Q: The target is a TetR/AcrR family transcriptional regulator from Clostridiaceae: MPPAAKINRDMVVHAGFELIREQGIDCVSARSLADKLNCSVKPLFRLYENMDACKADIMTEVYNFYNNFMEKRIKLDDQLLTISLAYTELAQTEHNLFQAMFVSNLNTSWSVADVLEAEWNQGVIEQTMIRYNISRTCAKKLFRDTWLYTHGVATQIYGNAIVLSSEEITDLITHAIKCFMKGE

The starting minibinder is: DLEKLFQLFFFFFLFFLLLLNLAKVLKEESSSSSSSSSAGGYSVESLKKRAEKTYDKMSDFLKELEESPEPEHLKRIVRNRFRKYDRLYRKLIR

Predicted complex (target, then binder):
Amino acid sequence: MPPAAKINRDMVVHAGFELIREQGIDCVSARSLADKLNCSVKPLFRLYENMDACKADIMTEVYNFYNNFMEKRIKLDDQLLTISLAYTELAQTEHNLFQAMFVSNLNTSWSVADVLEAEWNQGVIEQTMIRYNISRTCAKKLFRDTWLYTHGVATQIYGNAIVLSSEEITDLITHAIKCFMKGE
Amino acid sequence: DLEKLFQLFFFFFLFFLLLLNLAKVLKEESSSSSSSSSAGGYSVESLKKRAEKTYDKMSDFLKELEESPEPEHLKRIVRNRFRKYDRLYRKLIR
Repeated sequence: MPPAAKINRDMVVHAGFELIREQGIDCVSARSLADKLNCSVKPLFRLYENMDACKADIMTEVYNFYNNFMEKRIKLDDQLLTISLAYTELAQTEHNLFQAMFVSNLNTSWSVADVLEAEWNQGVIEQTMIRYNISRTCAKKLFRDTWLYTHGVATQIYGNAIVLSSEEITDLITHAIKCFMKGE
Repeated sequence: DLEKLFQLFFFFFLFFLLLLNLAKVLKEESSSSSSSSSAGGYSVESLKKRAEKTYDKMSDFLKELEESPEPEHLKRIVRNRFRKYDRLYRKLIR
């Protein structure tokens, strides 16, 4: 019997988000959520047909956190660089959220080119054109190549293969951008 | 589906970046630097058009979402993000 008031979806989503953040997405189950909420599993299955539906609802909070995390860190002067730095910072400081979004149950999140062409806007590309004084074609390639490089760095940090300071990460990504531009 | 959900929030992030670019260009315009150029779609007019089109798309999406059977938690998150961007957008256009 839960001692709290009636269990609702907001409470489940919040508990699930904290559970992912603390222990990782693979720890999310009907039992672990019920334990976190101090209730039986019955309220969970009253609210959700199955755990997949429940996890999907929890992931909306994870994606919302990600957007807020990124928005606090992006700077007008260099969106390409500051997006890349924020992405690696997420891998470094929010290990379990990075895993949930970009590592576990990964499907098409790495098709940056597809996302850019299907759902893209001109903002980052045009800021990149102006920031680096390059054509639109070159800016698209630079964004793609920098994203792929940045993801490689982030996964090494996430996997604890390397430990880097903020200054070292900045140097790596800044250097990569310079190199990609020279190949244009 | 998780893929579609990710794409939705990625779209929100990209719209935020569009609004930031518009804010920068409008600030530079108010300092009396004429920067209306043929450098692709970077002109103030071009950015305003894209922002308006994207805003209308988001407004339509929110309307459809509110009428859908989707969970109230998702509707609330999307609504709150739209309100944030609406506030920023209105400041920039007006």

A: All structures and binding outcomes here are computed by prediction rather than measured.

Q: Binder Phe13, in helix 1, packs against the target's Met70, Ile74 and Ile83. What is Phe13→Asn likely to do to binding?

A: Likely diminish it, so the starting design remains the current lead. No reliable pose emerges, but a small polar amide is presumably a poor substitute for a ring in this hydrophobic patch.

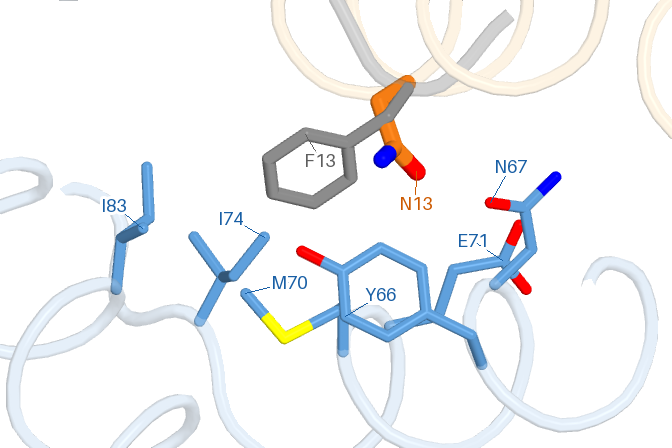
Phe13→Asn near target Met70, Ile74 and Ile83, with the old side chain gray, the new one orange and target residues blue. Throughout, dashed lines are the polar contacts of just the one model drawn; the text counts only contacts that most of the models share.

Q: Binder Arg81, in helix 3, hydrogen-bonds to target Asn64 and Asn68, touches Asn67 and forms a salt bridge with Glu71. Would Arg81→Glu be considered affinity-maturing?

A: No, it sharply erodes predicted affinity, and the binder cannot be placed with confidence. The mutation probably turns attraction to Glu71 into repulsion while removing the hydrogen-bond donors.

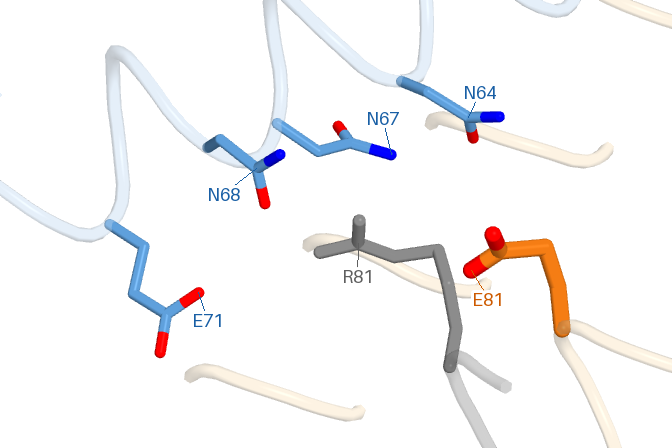
Arg81→Glu beside target Asn64, Asn67, Asn68 and Glu71.

Q: Binder Leu14, in helix 1, rests against target Glu119 and Trp120. Where does Leu14→Ile land relative to the current lead?

A: About on par in the prediction, so leucine stays. Isoleucine keeps Trp120 but loses Glu119, suggesting that a hydrophobic contact with that glutamate is worth little.

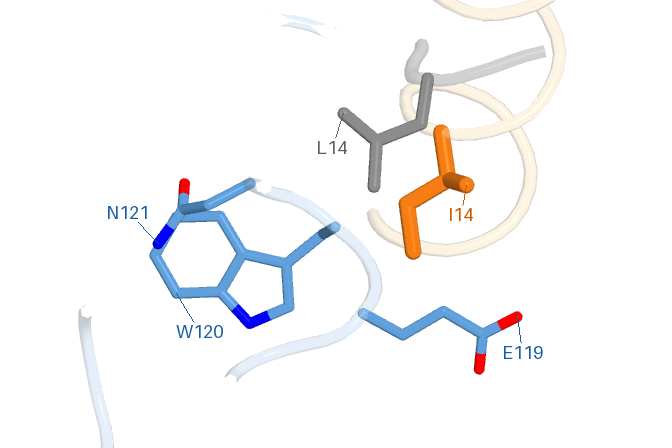
Leu14→Ile beside target Glu119, Trp120 and Asn121.

Q: Binder Glu3, near the start of helix 1, packs against target Thr108. What is Glu3→Lys likely to do?

A: Likely enhance binding, and this design becomes the current lead. The lysine only grazes target Thr108 and Trp110, while binder His73 gains a hydrogen bond to target Glu61. Local contacts hardly explain the gain, though positive charge may suit a target face rich in acidic residues.

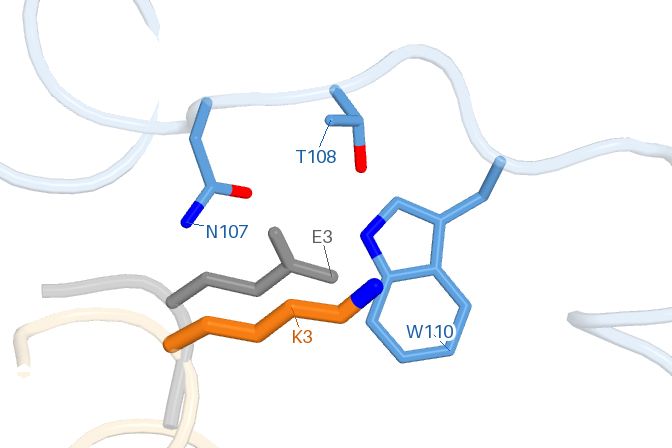
Glu3→Lys near target Asn107, Thr108 and Trp110.

Q: Binder Arg81 still engages target Asn64, Asn67, Asn68 and Glu71. Would Arg81→Lys mature affinity?

A: No, predicted affinity falls. Lysine preserves the Glu71 salt bridge and the Asn68 hydrogen bond but loses Asn64 and Asn67. Charge alone seems insufficient, since arginine's broad guanidinium group can serve more partners at once.

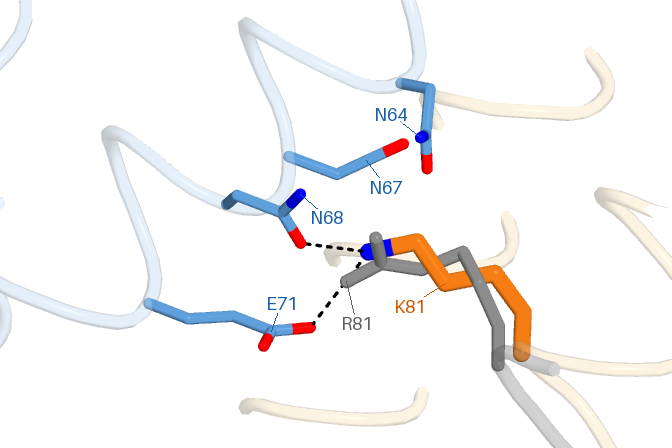
Arg81→Lys beside target Asn64, Asn67, Asn68 and Glu71.

Q: Binder His73, in helix 3, sits against target Val13, Asp57 and Thr60 and hydrogen-bonds to Glu61. Where does His73→Arg land?

A: Below the current lead in the prediction. That is despite salt bridges to target Asp10, Asp57 and Glu61 and a hydrogen bond to Thr60. Binder Phe9 loses its contact with target Thr60, so the longer side chain may disturb nearby packing, but the contacts give no clear explanation.

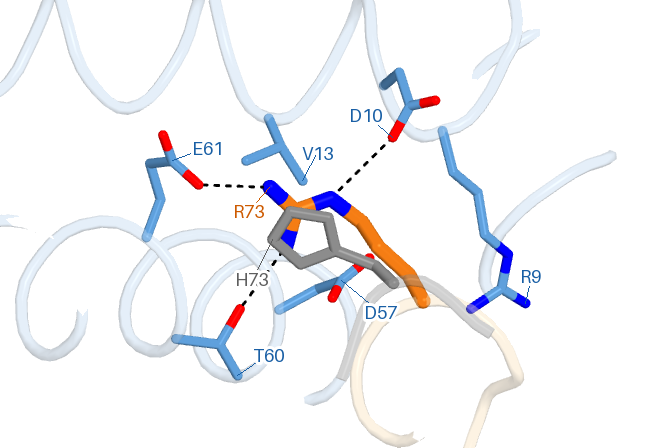
His73→Arg among target Asp10, Val13, Asp57, Thr60 and Glu61.

Q: Binder Asn21, in helix 1, hydrogen-bonds to target Gln79. What is Asn21→Arg likely to do?

A: Likely weaken binding. Arginine merely brushes target Leu76, Gln79, Gly123 and Gln127, and the hydrogen bond is gone. The short amide appears better matched to Gln79.

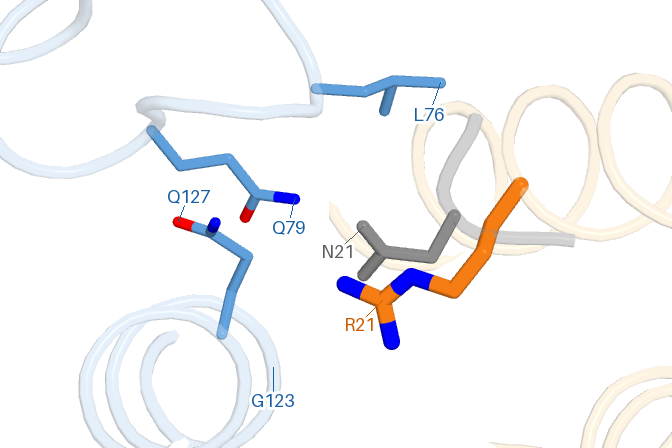
Asn21→Arg near target Leu76, Gln79, Gly123 and Gln127.

Q: Back at binder Arg81, with its links to the target's asparagines and Glu71, would Arg81→Gln be affinity-maturing?

A: No, it lowers predicted affinity. Glutamine makes only faint contact with Asn64 and Asn67 and cannot form the salt bridge. Taken with the glutamate and lysine designs, this suggests the site needs arginine's charge, reach and hydrogen bonding together.

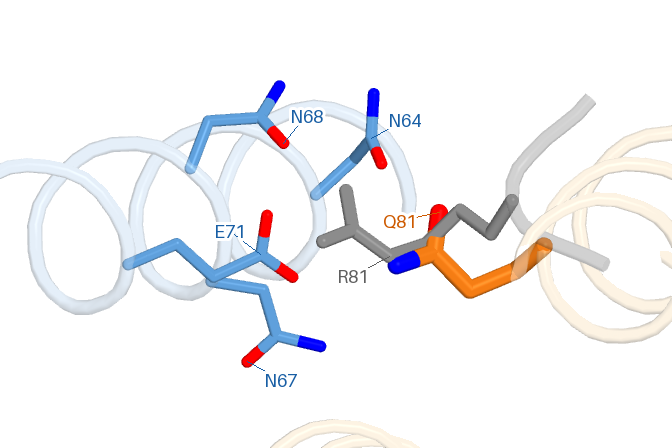
Arg81→Gln beside target Asn64, Asn67, Asn68 and Glu71.

Q: Binder Lys3 lightly touches target Thr108 and Trp110. Where does Lys3→Tyr land?

A: Below the current lead, as modelled. The ring just skims Thr108 and finds no real packing. Lysine's advantage over both tyrosine and glutamate fits a preference for positive charge, although no salt bridge confirms that.

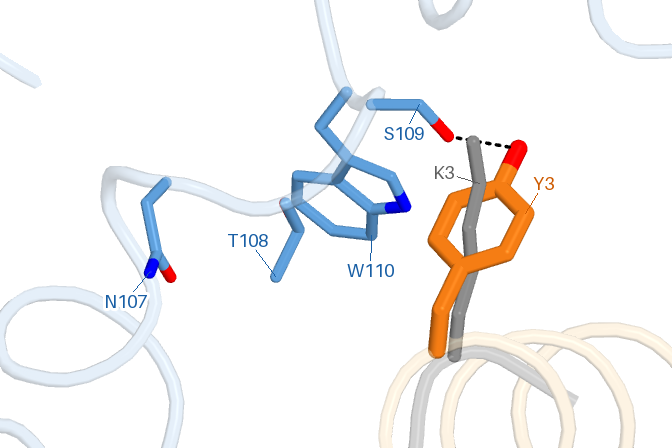
Lys3→Tyr near target Asn107, Thr108, Ser109 and Trp110.

Q: Binder Phe11, in helix 1, has no consistent contact with the target. What is Phe11→Tyr likely to do?

A: Likely diminish binding. Tyrosine hydrogen-bonds to target Glu119 and packs against it and Trp120, while binder His73 loses target Thr60. The contacts leave the decline unexplained, and they show that an added hydrogen bond need not improve a design.

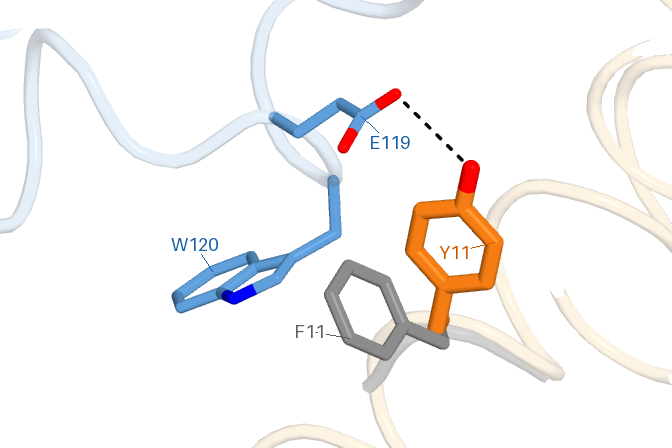
Phe11→Tyr beside target Glu119 and Trp120.

Q: Binder Phe16, in helix 1, lies against target Glu71. Would Phe16→Ala mature affinity?

A: No, predicted affinity drops steeply, and there is no dependable pose to inspect. The ring may shelter Glu71 where it meets binder Arg81, or it may support the binder's own fold.

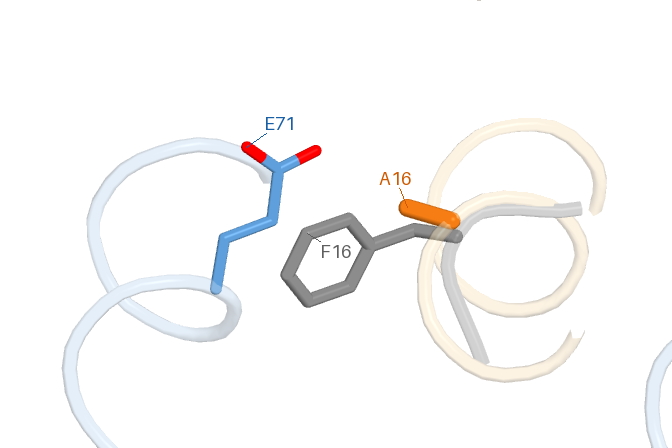
Phe16→Ala beside target Glu71.

Q: Binder Leu14 still contacts target Glu119 and Trp120. Where does Leu14→Arg land?

A: Far above the current lead in the prediction, and it takes over, carrying Lys3 with it. Arginine packs against the same residues, and binder Phe13 and Leu17 now reach Trp120 too. Its long side chain can plausibly cover the tryptophan while bringing positive charge near Glu119, which neither leucine nor isoleucine can offer.

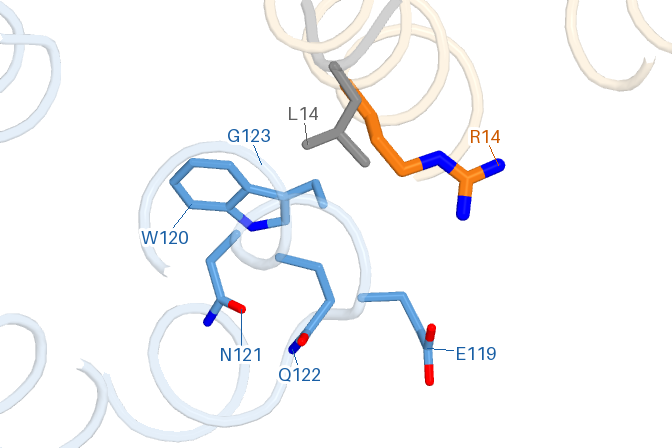
Leu14→Arg near target Glu119, Trp120, Asn121 and Gly123.

Q: Binder Phe13 now nestles among target Met70, Ile74, Ile83 and Trp120. What is Phe13→Tyr likely to do?

A: Likely diminish binding greatly. Tyrosine keeps Ile74 and Ile83 but loses Met70 and Trp120, and binder Leu17 loses target Ile83 and Trp120. The hydroxyl probably fits poorly in this nonpolar pocket, which tolerates asparagine poorly as well.

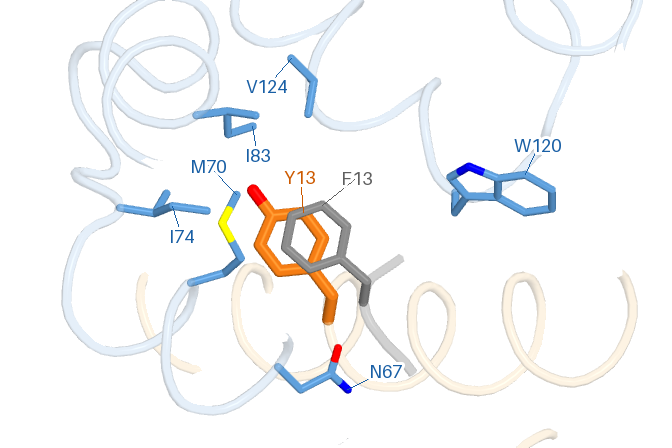
Phe13→Tyr among target Met70, Ile74, Ile83 and Trp120.

Q: Binder Phe6, in helix 1, packs against target Tyr63 and Trp110. Would Phe6→Arg be affinity-maturing?

A: Yes, predicted affinity rises, and Arg6 joins Lys3 and Arg14 in the current lead. It retains both aromatic partners and adds a hydrogen bond to the backbone of target Asn107. Arginine can lie along aromatic rings while donating hydrogen bonds, which probably explains its advantage.

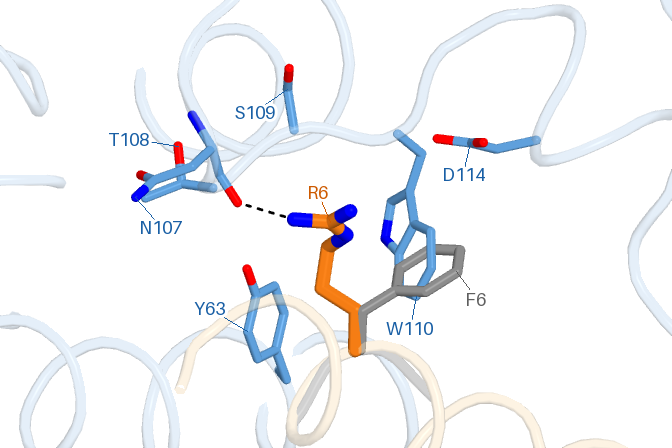
Phe6→Arg near target Tyr63, Asn107 and Trp110.

Q: In this lead, binder Phe16 still rests on target Glu71. Where does Phe16→Ala land now?

A: Far below it in the prediction, again without a trustworthy pose. The gains elsewhere apparently cannot make up for removing this ring.

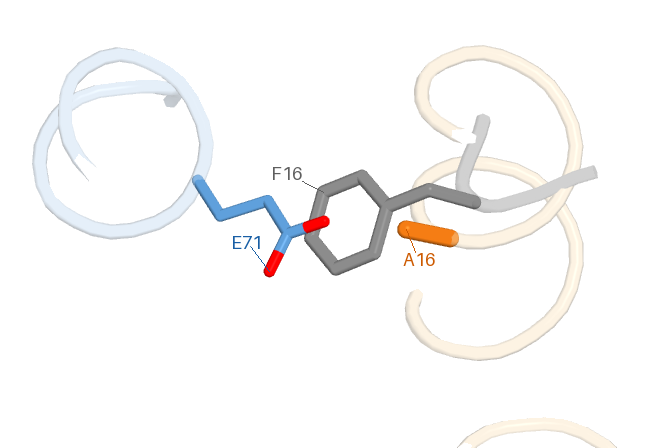
Phe16→Ala next to target Glu71.

Q: Binder Arg14 packs against target Glu119 and Trp120, and now also forms a salt bridge with Glu119. What is Arg14→Leu likely to do?

A: Likely weaken binding considerably, so arginine stays. Leucine touches target Trp120 and Asn121 but loses Glu119, while binder Phe13 loses target Trp120 and binder Phe10 loses target Ala118. This reversal supports the idea that arginine both pairs with the glutamate and helps organize the packing around the tryptophan.

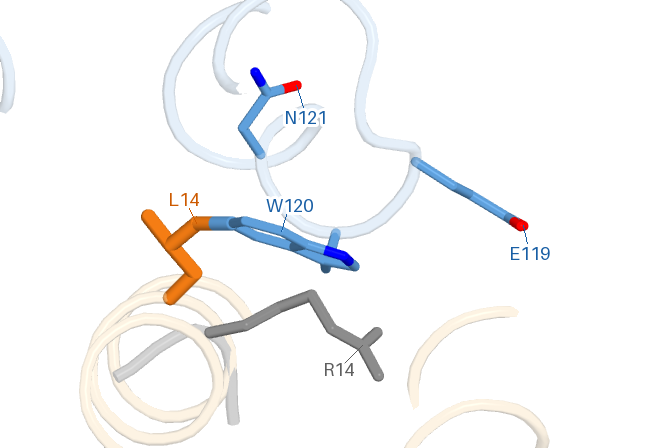
Arg14→Leu beside target Glu119, Trp120 and Asn121.

Q: Which design is best overall?

A: The one with Glu3→Lys + Phe6→Arg + Leu14→Arg, which is predicted to bind far better than the start and has a confidently modelled interface.

Its sequence is: DLKKLRQLFFFFFRFFLLLLNLAKVLKEESSSSSSSSSAGGYSVESLKKRAEKTYDKMSDFLKELEESPEPEHLKRIVRNRFRKYDRLYRKLIR

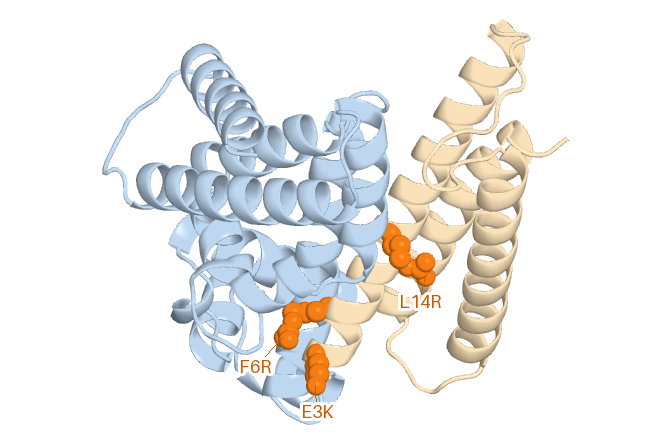
The whole final complex, with the target pale blue, the binder pale orange and the side chains that differ from the start as orange spheres.

Q: What does this target want from a binder?

A: The predictions favor a hydrophobic helix face bordered by well-placed polar groups. On binder helix 1, Phe13 suits the nonpolar pocket of target Met70, Ile74, Ile83 and Trp120, and Phe16 supplies a ring beside target Glu71. Binder Leu2, Leu5, Phe9, Phe10, Leu17 and Leu20 extend the packing, though no mutation tests them.

Arginine is favored at binder position 14, against target Glu119 and Trp120, at position 6, against target Tyr63, Trp110 and the Asn107 backbone, and at position 81, linking target Asn64, Asn68 and Glu71. Lysine is preferred at binder position 3, for less clear reasons.

The predictions argue against polar groups at binder position 13, trimming Phe16 to alanine, and replacing Arg81, above all with an acid. They also discourage adding charge or hydrogen bonds indiscriminately, since binder Asn21 and His73 both fare better than arginine, and Phe11 better than tyrosine.